Client: The target is a phage tail assembly protein from Parasutterella.

Target sequence: MELVYPLKFGEETITNIEFKRPKQKLIRKLGYPFALKEDGEVRFFPDIVARYISELAALPMSVVDEMDAEDVLSASAEIVSFFGKDRPMVS

Starting binder: NNSITIEERENFFEMAERFERSVEKQLRRYPGIPGDEFERAFRRLKRLYERYRGRNMSRRQQEEWRRILLRLIKAFLKIIFAAEALEANQ

The two are predicted to dock like this:
Amino acid sequence: MELVYPLKFGEETITNIEFKRPKQKLIRKLGYPFALKEDGEVRFFPDIVARYISELAALPMSVVDEMDAEDVLSASAEIVSFFGKDRPMVS
Amino acid sequence: NNSITIEERENFFEMAERFERSVEKQLRRYPGIPGDEFERAFRRLKRLYERYRGRNMSRRQQEEWRRILLRLIKAFLKIIFAAEALEANQ
Repeated sequence: MELVYPLKFGEETITNIEFKRPKQKLIRKLGYPFALKEDGEVRFFPDIVARYISELAALPMSVVDEMDAEDVLSASAEIVSFFGKDRPMVS
Repeated sequence: NNSITIEERENFFEMAERFERSVEKQLRRYPGIPGDEFERAFRRLKRLYERYRGRNMSRRQQEEWRRILLRLIKAFLKIIFAAEALEANQ
């Protein structure tokens, strides 16, 4: 994933990030990044998504916290795409 | 280089259908939220799903599927975030 707004990490500039697929151990630890409610509404959990970005791109949370909202949105879409096989938890 | 199975495409399309129903509800509730980007992406994904249902896709076709799916999810999230911001003002 190409960043629209590059990140600073020490003296390095990060312009691209890549996500590994989450394994079951990580999913058990963090939970699902979205849920289907009984009425069919979808609830999104930004705190969980930020943790997935940190873990799957190997970035400290302090760096993830500096990501522009546009790049967070693109990263969130990448994270959600990993969960197409499983039903989200009902909240 | 991710190979997408027939079953995986069905699961992703089912998720996309759930997102489409959620978008319809939000746009009825908040008509000022633009929905055209999501609707275009959903129609395009639906056409690809129906065209290749039960068939293997080439590498180029799988890349197109993934690109449209990511656009659909991104457009969905924009709508959900816009709706949440409007609800917070209630």

Consultant: All structures and outcomes here are model predictions, untested by experiment.

Client: Binder F12 rests against target S81 and G84, while G35, in a binder loop, has no steady partner. Would F12->H with G35->A hurt binding?

Consultant: No, it should help, actually. H12 hydrogen-bonds to the backbone of target S81, which may suit this polar spot, though neither edit is tested alone. This variant becomes the parent sequence, which changes only when a variant improves on it.

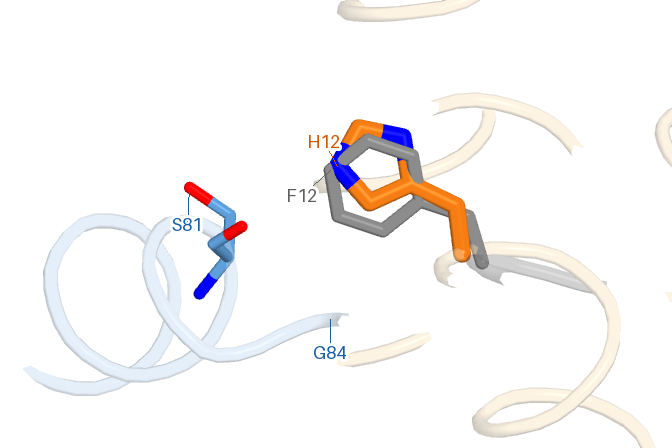
F12->H beside target S81 and G84, with the old side chain gray, the new one orange and target residues blue. In every panel, a dashed line is a polar contact in that particular model; the discussion ignores those that don't recur across predictions.

Client: Binder F19 contacts target F34, V42 and V80; binder K74 salt-bridges target E70 and meets L73 and S74. Is binding lower or higher after F19->L and K74->I?

Consultant: Much lower, by prediction. L19 shifts to target L36, and I74 lies against target L73 and A77. Losing both aromatic packing and lysine's polar bonds probably costs too much.

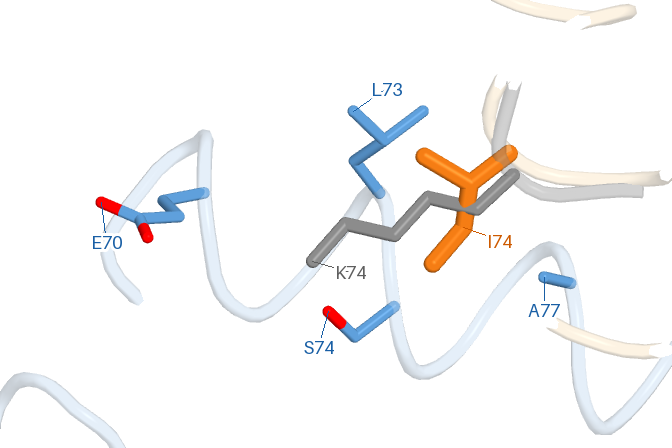
K74->I with target E70, L73, S74 and A77.

Client: Binder L70 touches target E78, and binder I73 covers target A77, V80 and S81. With L70->I and I73->A, which way would binding move?

Consultant: Sharply downward, most likely. I70 keeps its partner, but A73 loses target S81, and binder F19 leaves target F34 and V42. Alanine may be too small to seat the helix.

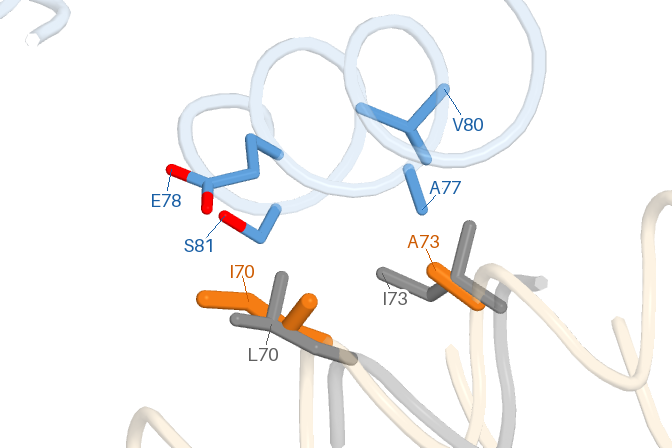
I73->A and L70->I with target A77, E78, V80 and S81.

Client: Would E8->K, M15->A and L70->A hurt? The old residues meet target R21, G84 and E78 respectively, the first through a salt bridge.

Consultant: Yes, they're predicted to hurt badly. The binder sits differently, with K8 against target V4 and the alanines only grazing the surface. Charge reversal and lost bulk could both contribute.

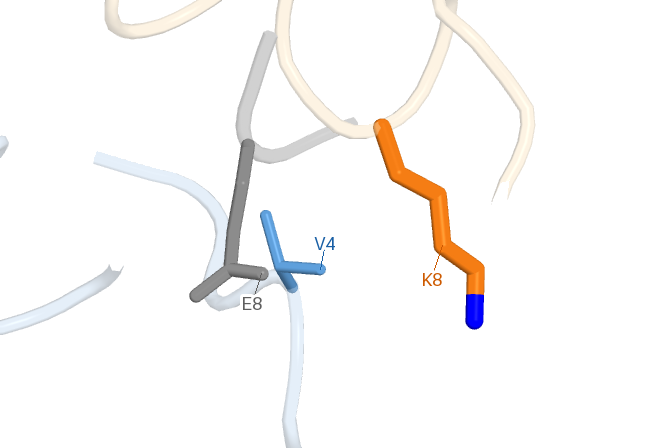
E8->K near target V4, with the old binder laid onto the new pose.

Client: Is binding lower or higher after I73->K and K74->R? I73 sits on target A77, V80 and S81, and K74 pairs with target E70.

Consultant: Far lower, in the prediction, and no reliable bound arrangement emerges. A charge forced against nonpolar target A77 and V80 is a plausible cause.

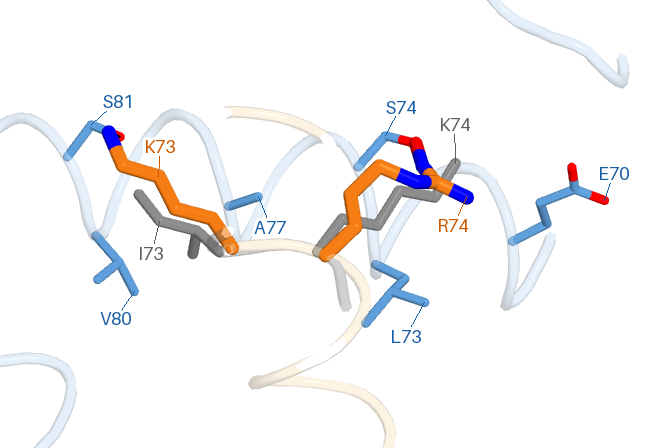
I73->K and K74->R with target E70, L73, A77 and V80.

Client: Binder K25 salt-bridges target D39, binder I73 covers target V80, and binder L77 nestles against target F44, L73 and S76. Where would K25->V, I73->H and L77->F take binding?

Consultant: Steeply downward, most likely. The binder cannot be placed with confidence. Two rings may fit poorly where branched aliphatic chains sit.

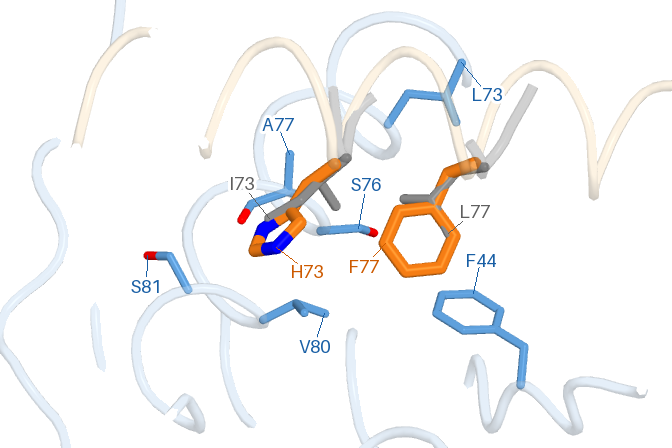
L77->F and I73->H with target F44, L73, A77 and V80.

Client: Binder Q26 has no lasting contact, and binder F76 leans on target V42. Would Q26->I with F76->L hurt?

Consultant: No, binding should improve, and both edits join the parent sequence. I26 grazes target V42 and L76 loses contact, while binder S22 and I80 settle onto that valine as binder F19 leaves it. The benefit may come from this repacking.

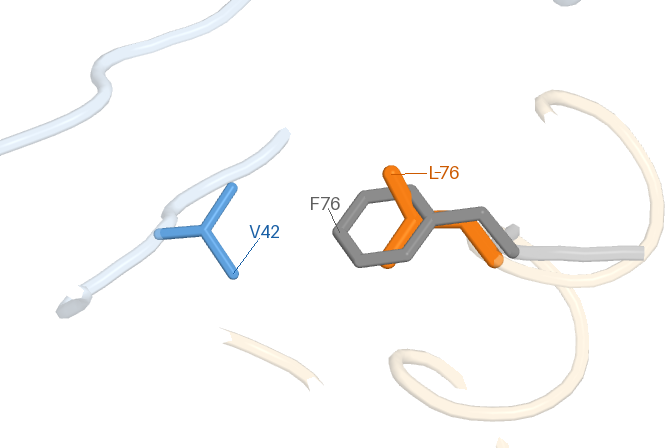
F76->L with target V42.

Client: Binder E8 now only brushes target R21, as binder I26 does target V42. Is binding lower or higher after E8->D and I26->A?

Consultant: Lower, as modelled. Neither shorter residue holds a contact, and binder S22 loses its packing on target V42. Reach seems to matter even for light contacts.

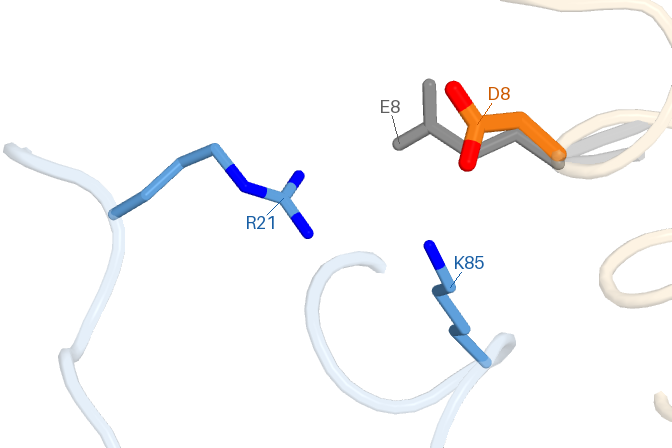
E8->D with target R21 and K85.

Client: Suppose the parent sequence acquires E8->L, near target R21, and L77->M, at target F44, L73 and S76. Which way would binding move?

Consultant: Far downward, most likely. M77 keeps those partners, L8 has none, and binder F19 and S22 lose packing on target V80 and V42 respectively. These modest shifts don't fully explain such a drop.

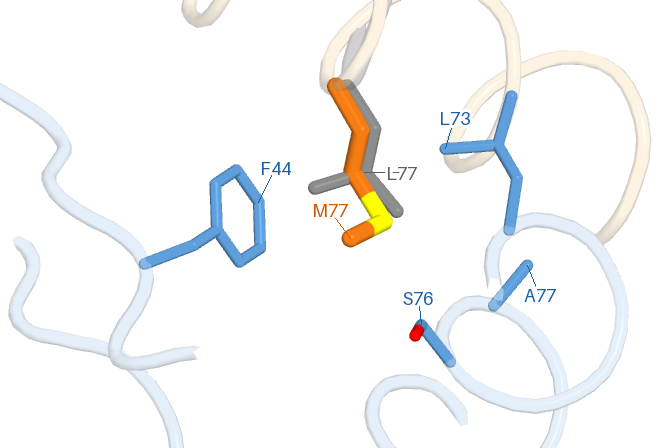
L77->M with target F44, L73, S76 and A77.

Client: Binder N11 touches target G84 and K85, binder R18 lies on target L36, and binder K25 salt-bridges target D39. Would N11->G, R18->I and K25->I hurt?

Consultant: No, they should help, and all three enter the parent sequence. G11 makes only glancing contact, I18 meets target L36 and R87, and I25 spans target D39, G40 and E41. Binder F19 also regains target V42. Broader packing apparently outweighs the salt bridge, since even charged residues offer carbon surfaces.

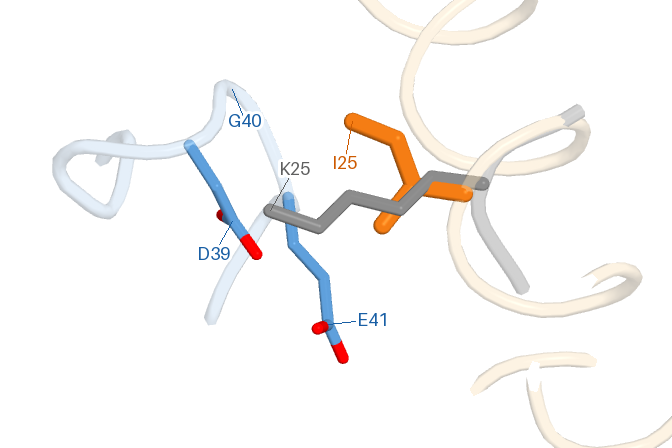
K25->I with target D39, G40 and E41.

Client: Binder M15 sits against target F34 and G84, and binder R29 salt-bridges target E41. Is binding lower or higher after M15->N and R29->D?

Consultant: Predicted to be much lower, with no dependable placement. Asparagine probably gives up hydrophobic packing, while aspartate may repel target E41.

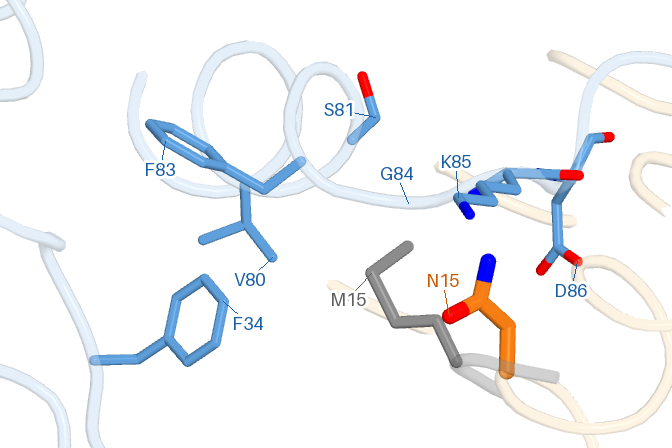
M15->N with target F34, V80, F83 and G84.

Client: Binder E7 skims target K85, binder I26 touches target E41, and binder L70 covers target A77 and E78. Where would E7->R, I26->L and L70->V send binding?

Consultant: Downward, most likely. R7 has no stable contact, while L26 and V70 keep their partners. Binder I25 slips off target D39 and E41, which may explain the loss.

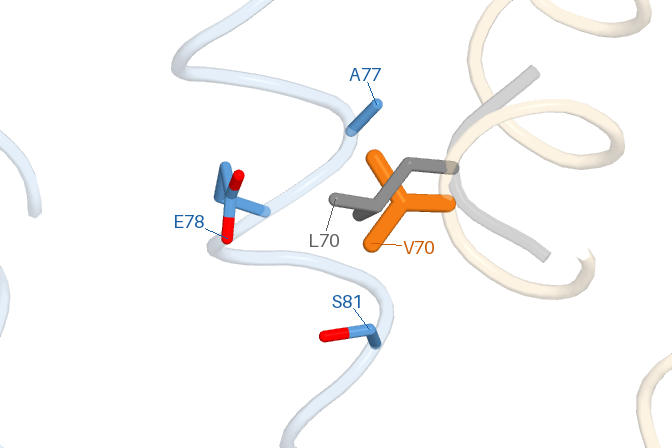
L70->V with target A77, E78 and S81.

Client: Would L70->F and L77->R hurt? The first leucine contacts target A77 and E78, the second target F44, L73 and S76.

Consultant: Yes, a large loss is expected. F70 adds target S81 and R77 hydrogen-bonds to target S76, but binder F81 leaves target F44. The new bond probably cannot repay placing a charge in a hydrophobic patch.

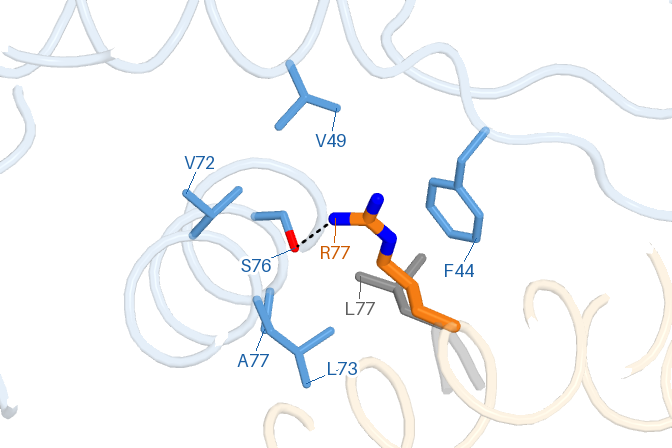
L77->R with target F44, L73 and S76.

Client: Is binding lower or higher after L70->V and I73->E, whose old side chains together cover target A77, E78, V80 and S81?

Consultant: Much lower, by prediction. V70 keeps only target E78. E73 retains its neighbours and hydrogen-bonds to the backbone of target S81, but stripping water from a carboxylate likely costs more than that returns.

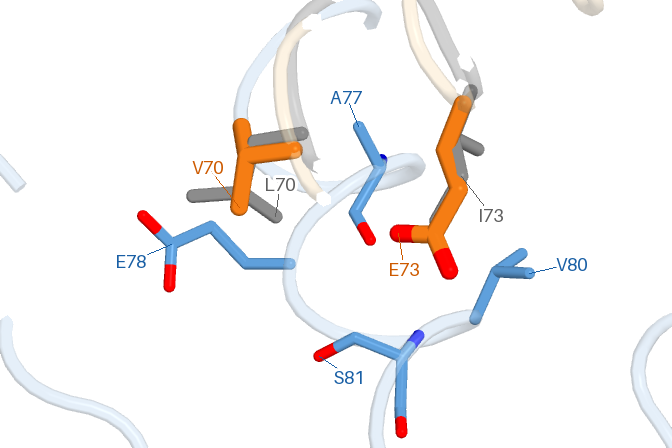
I73->E and L70->V with target A77, E78, V80 and S81.

Client: Binder R29 pairs with target E41, binder K74 hydrogen-bonds to target S74, and binder L77 presses on target F44 and L73. Which way would binding go with R29->Y, K74->I and L77->D?

Consultant: Strongly downward, most likely, leaving no trustworthy complex. Removing polar bonds while putting an acid against nonpolar side chains could account for it.

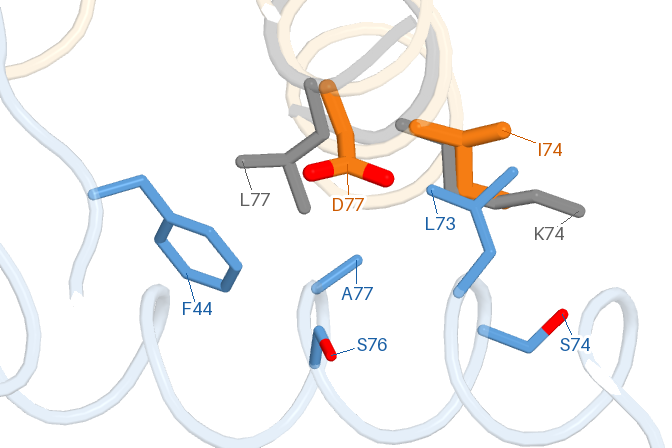
L77->D and K74->I laid onto the earlier pose, with target F44, L73 and S74.

Client: Would R66->N, K74->R and L77->S hurt? R66 grazes target E78, K74 lies along target L73, S74 and A77, and L77 meets target F44, L73 and S76.

Consultant: Yes, they're predicted to hurt. N66 loses contact, R74 gains a salt bridge to target E70, and S77 reaches only target F44. Lost packing seems to outweigh the new charge pair.

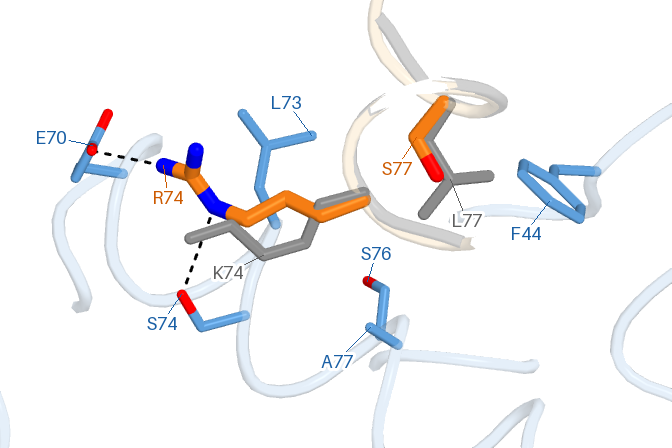
K74->R and L77->S with target F44, E70, L73 and S74.

Client: Is binding lower or higher after E7->Q, M15->H and K74->A? E7 brushes target K85, M15 contacts target F34 and G84, and K74 bonds to target S74.

Consultant: Far lower, as computed, and the binder's position becomes uncertain. Histidine may replace flexible, nonpolar methionine poorly, though trimming the lysine could matter too.

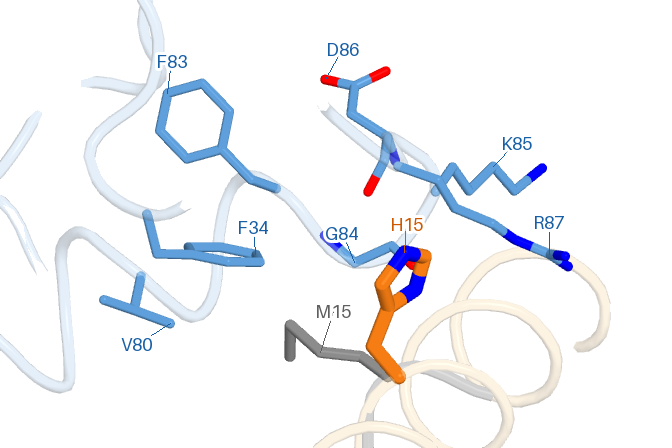
M15->H laid onto the earlier pose, with target F34, V80 and G84.

Client: Binder F19 spans target F34, V42 and V80, and binder I80 touches target V42 and F44. Where would F19->L and I80->V move binding?

Consultant: Downward, most likely. L19 merely skims target V42, and binder V80 holds only target F44. The smaller side chains appear to underfill this hydrophobic surface.

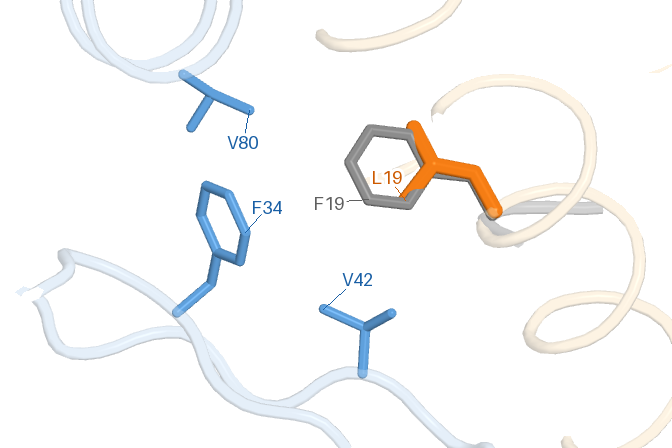
F19->L with target F34, V42 and V80.

Client: Would E14->R, F19->M and K74->Y hurt? E14 lightly touches target R87, F19 fills that same patch, and K74 bonds to target S74.

Consultant: Yes, weaker binding is predicted. R14 has no steady partner, M19 moves to target L36, and Y74 rests on target L73 and S74 without the hydrogen bond. Like leucine, methionine seems unable to replace the ring.

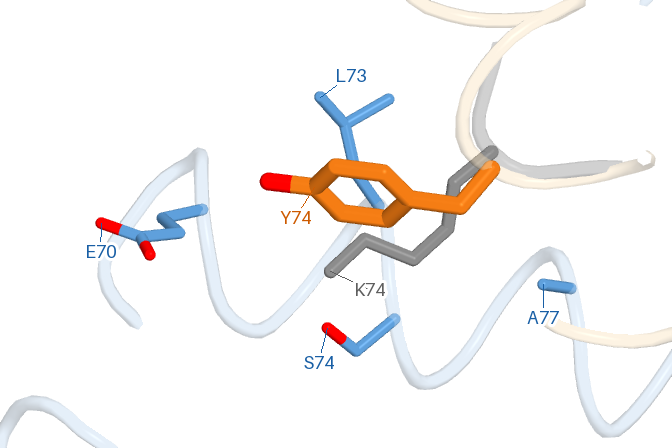
K74->Y with target E70, L73, S74 and A77.

Client: Which design comes out best?

Consultant: The one carrying N11->G, F12->H, R18->I, K25->I, Q26->I, G35->A and F76->L. It is predicted to bind far better than the start, with a confidently modelled interface.

Its sequence: NNSITIEEREGHFEMAEIFERSVEIILRRYPGIPADEFERAFRRLKRLYERYRGRNMSRRQQEEWRRILLRLIKALLKIIFAAEALEANQ

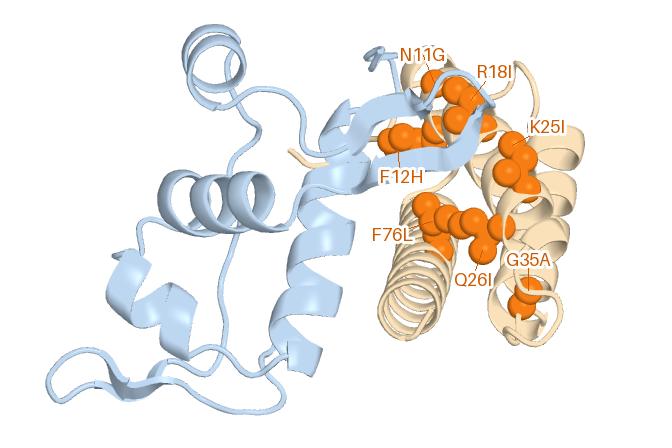
The final complex, with the target pale blue, the binder pale orange and side chains that differ from the start as orange spheres.

Client: What does this target want from a binder?

Consultant: The predictions favor closely fitted hydrophobic packing from two helices, though individual roles are inferred because the edits come in groups. On the binder's first helix, that means aromatic F19 against target F34, V42 and V80, with flexible M15 alongside. Isoleucines suit binder positions 18, 25 and 26, along the target stretch from L36 to E41.

On the third helix, they favor aliphatic L70 and I73 over target A77, and L77 and I80 against target F44. Binder E8, R29 and K74 add polar links to target R21, E41 and S74 respectively.

They disfavor charges at binder positions 73 and 77, polar residues at 15, losing the ring at 19, replacing K74 and shrinking the central side chains. Even conservative swaps there accompany predicted losses, and an extra hydrogen bond or salt bridge does not appear to make up for disturbed packing.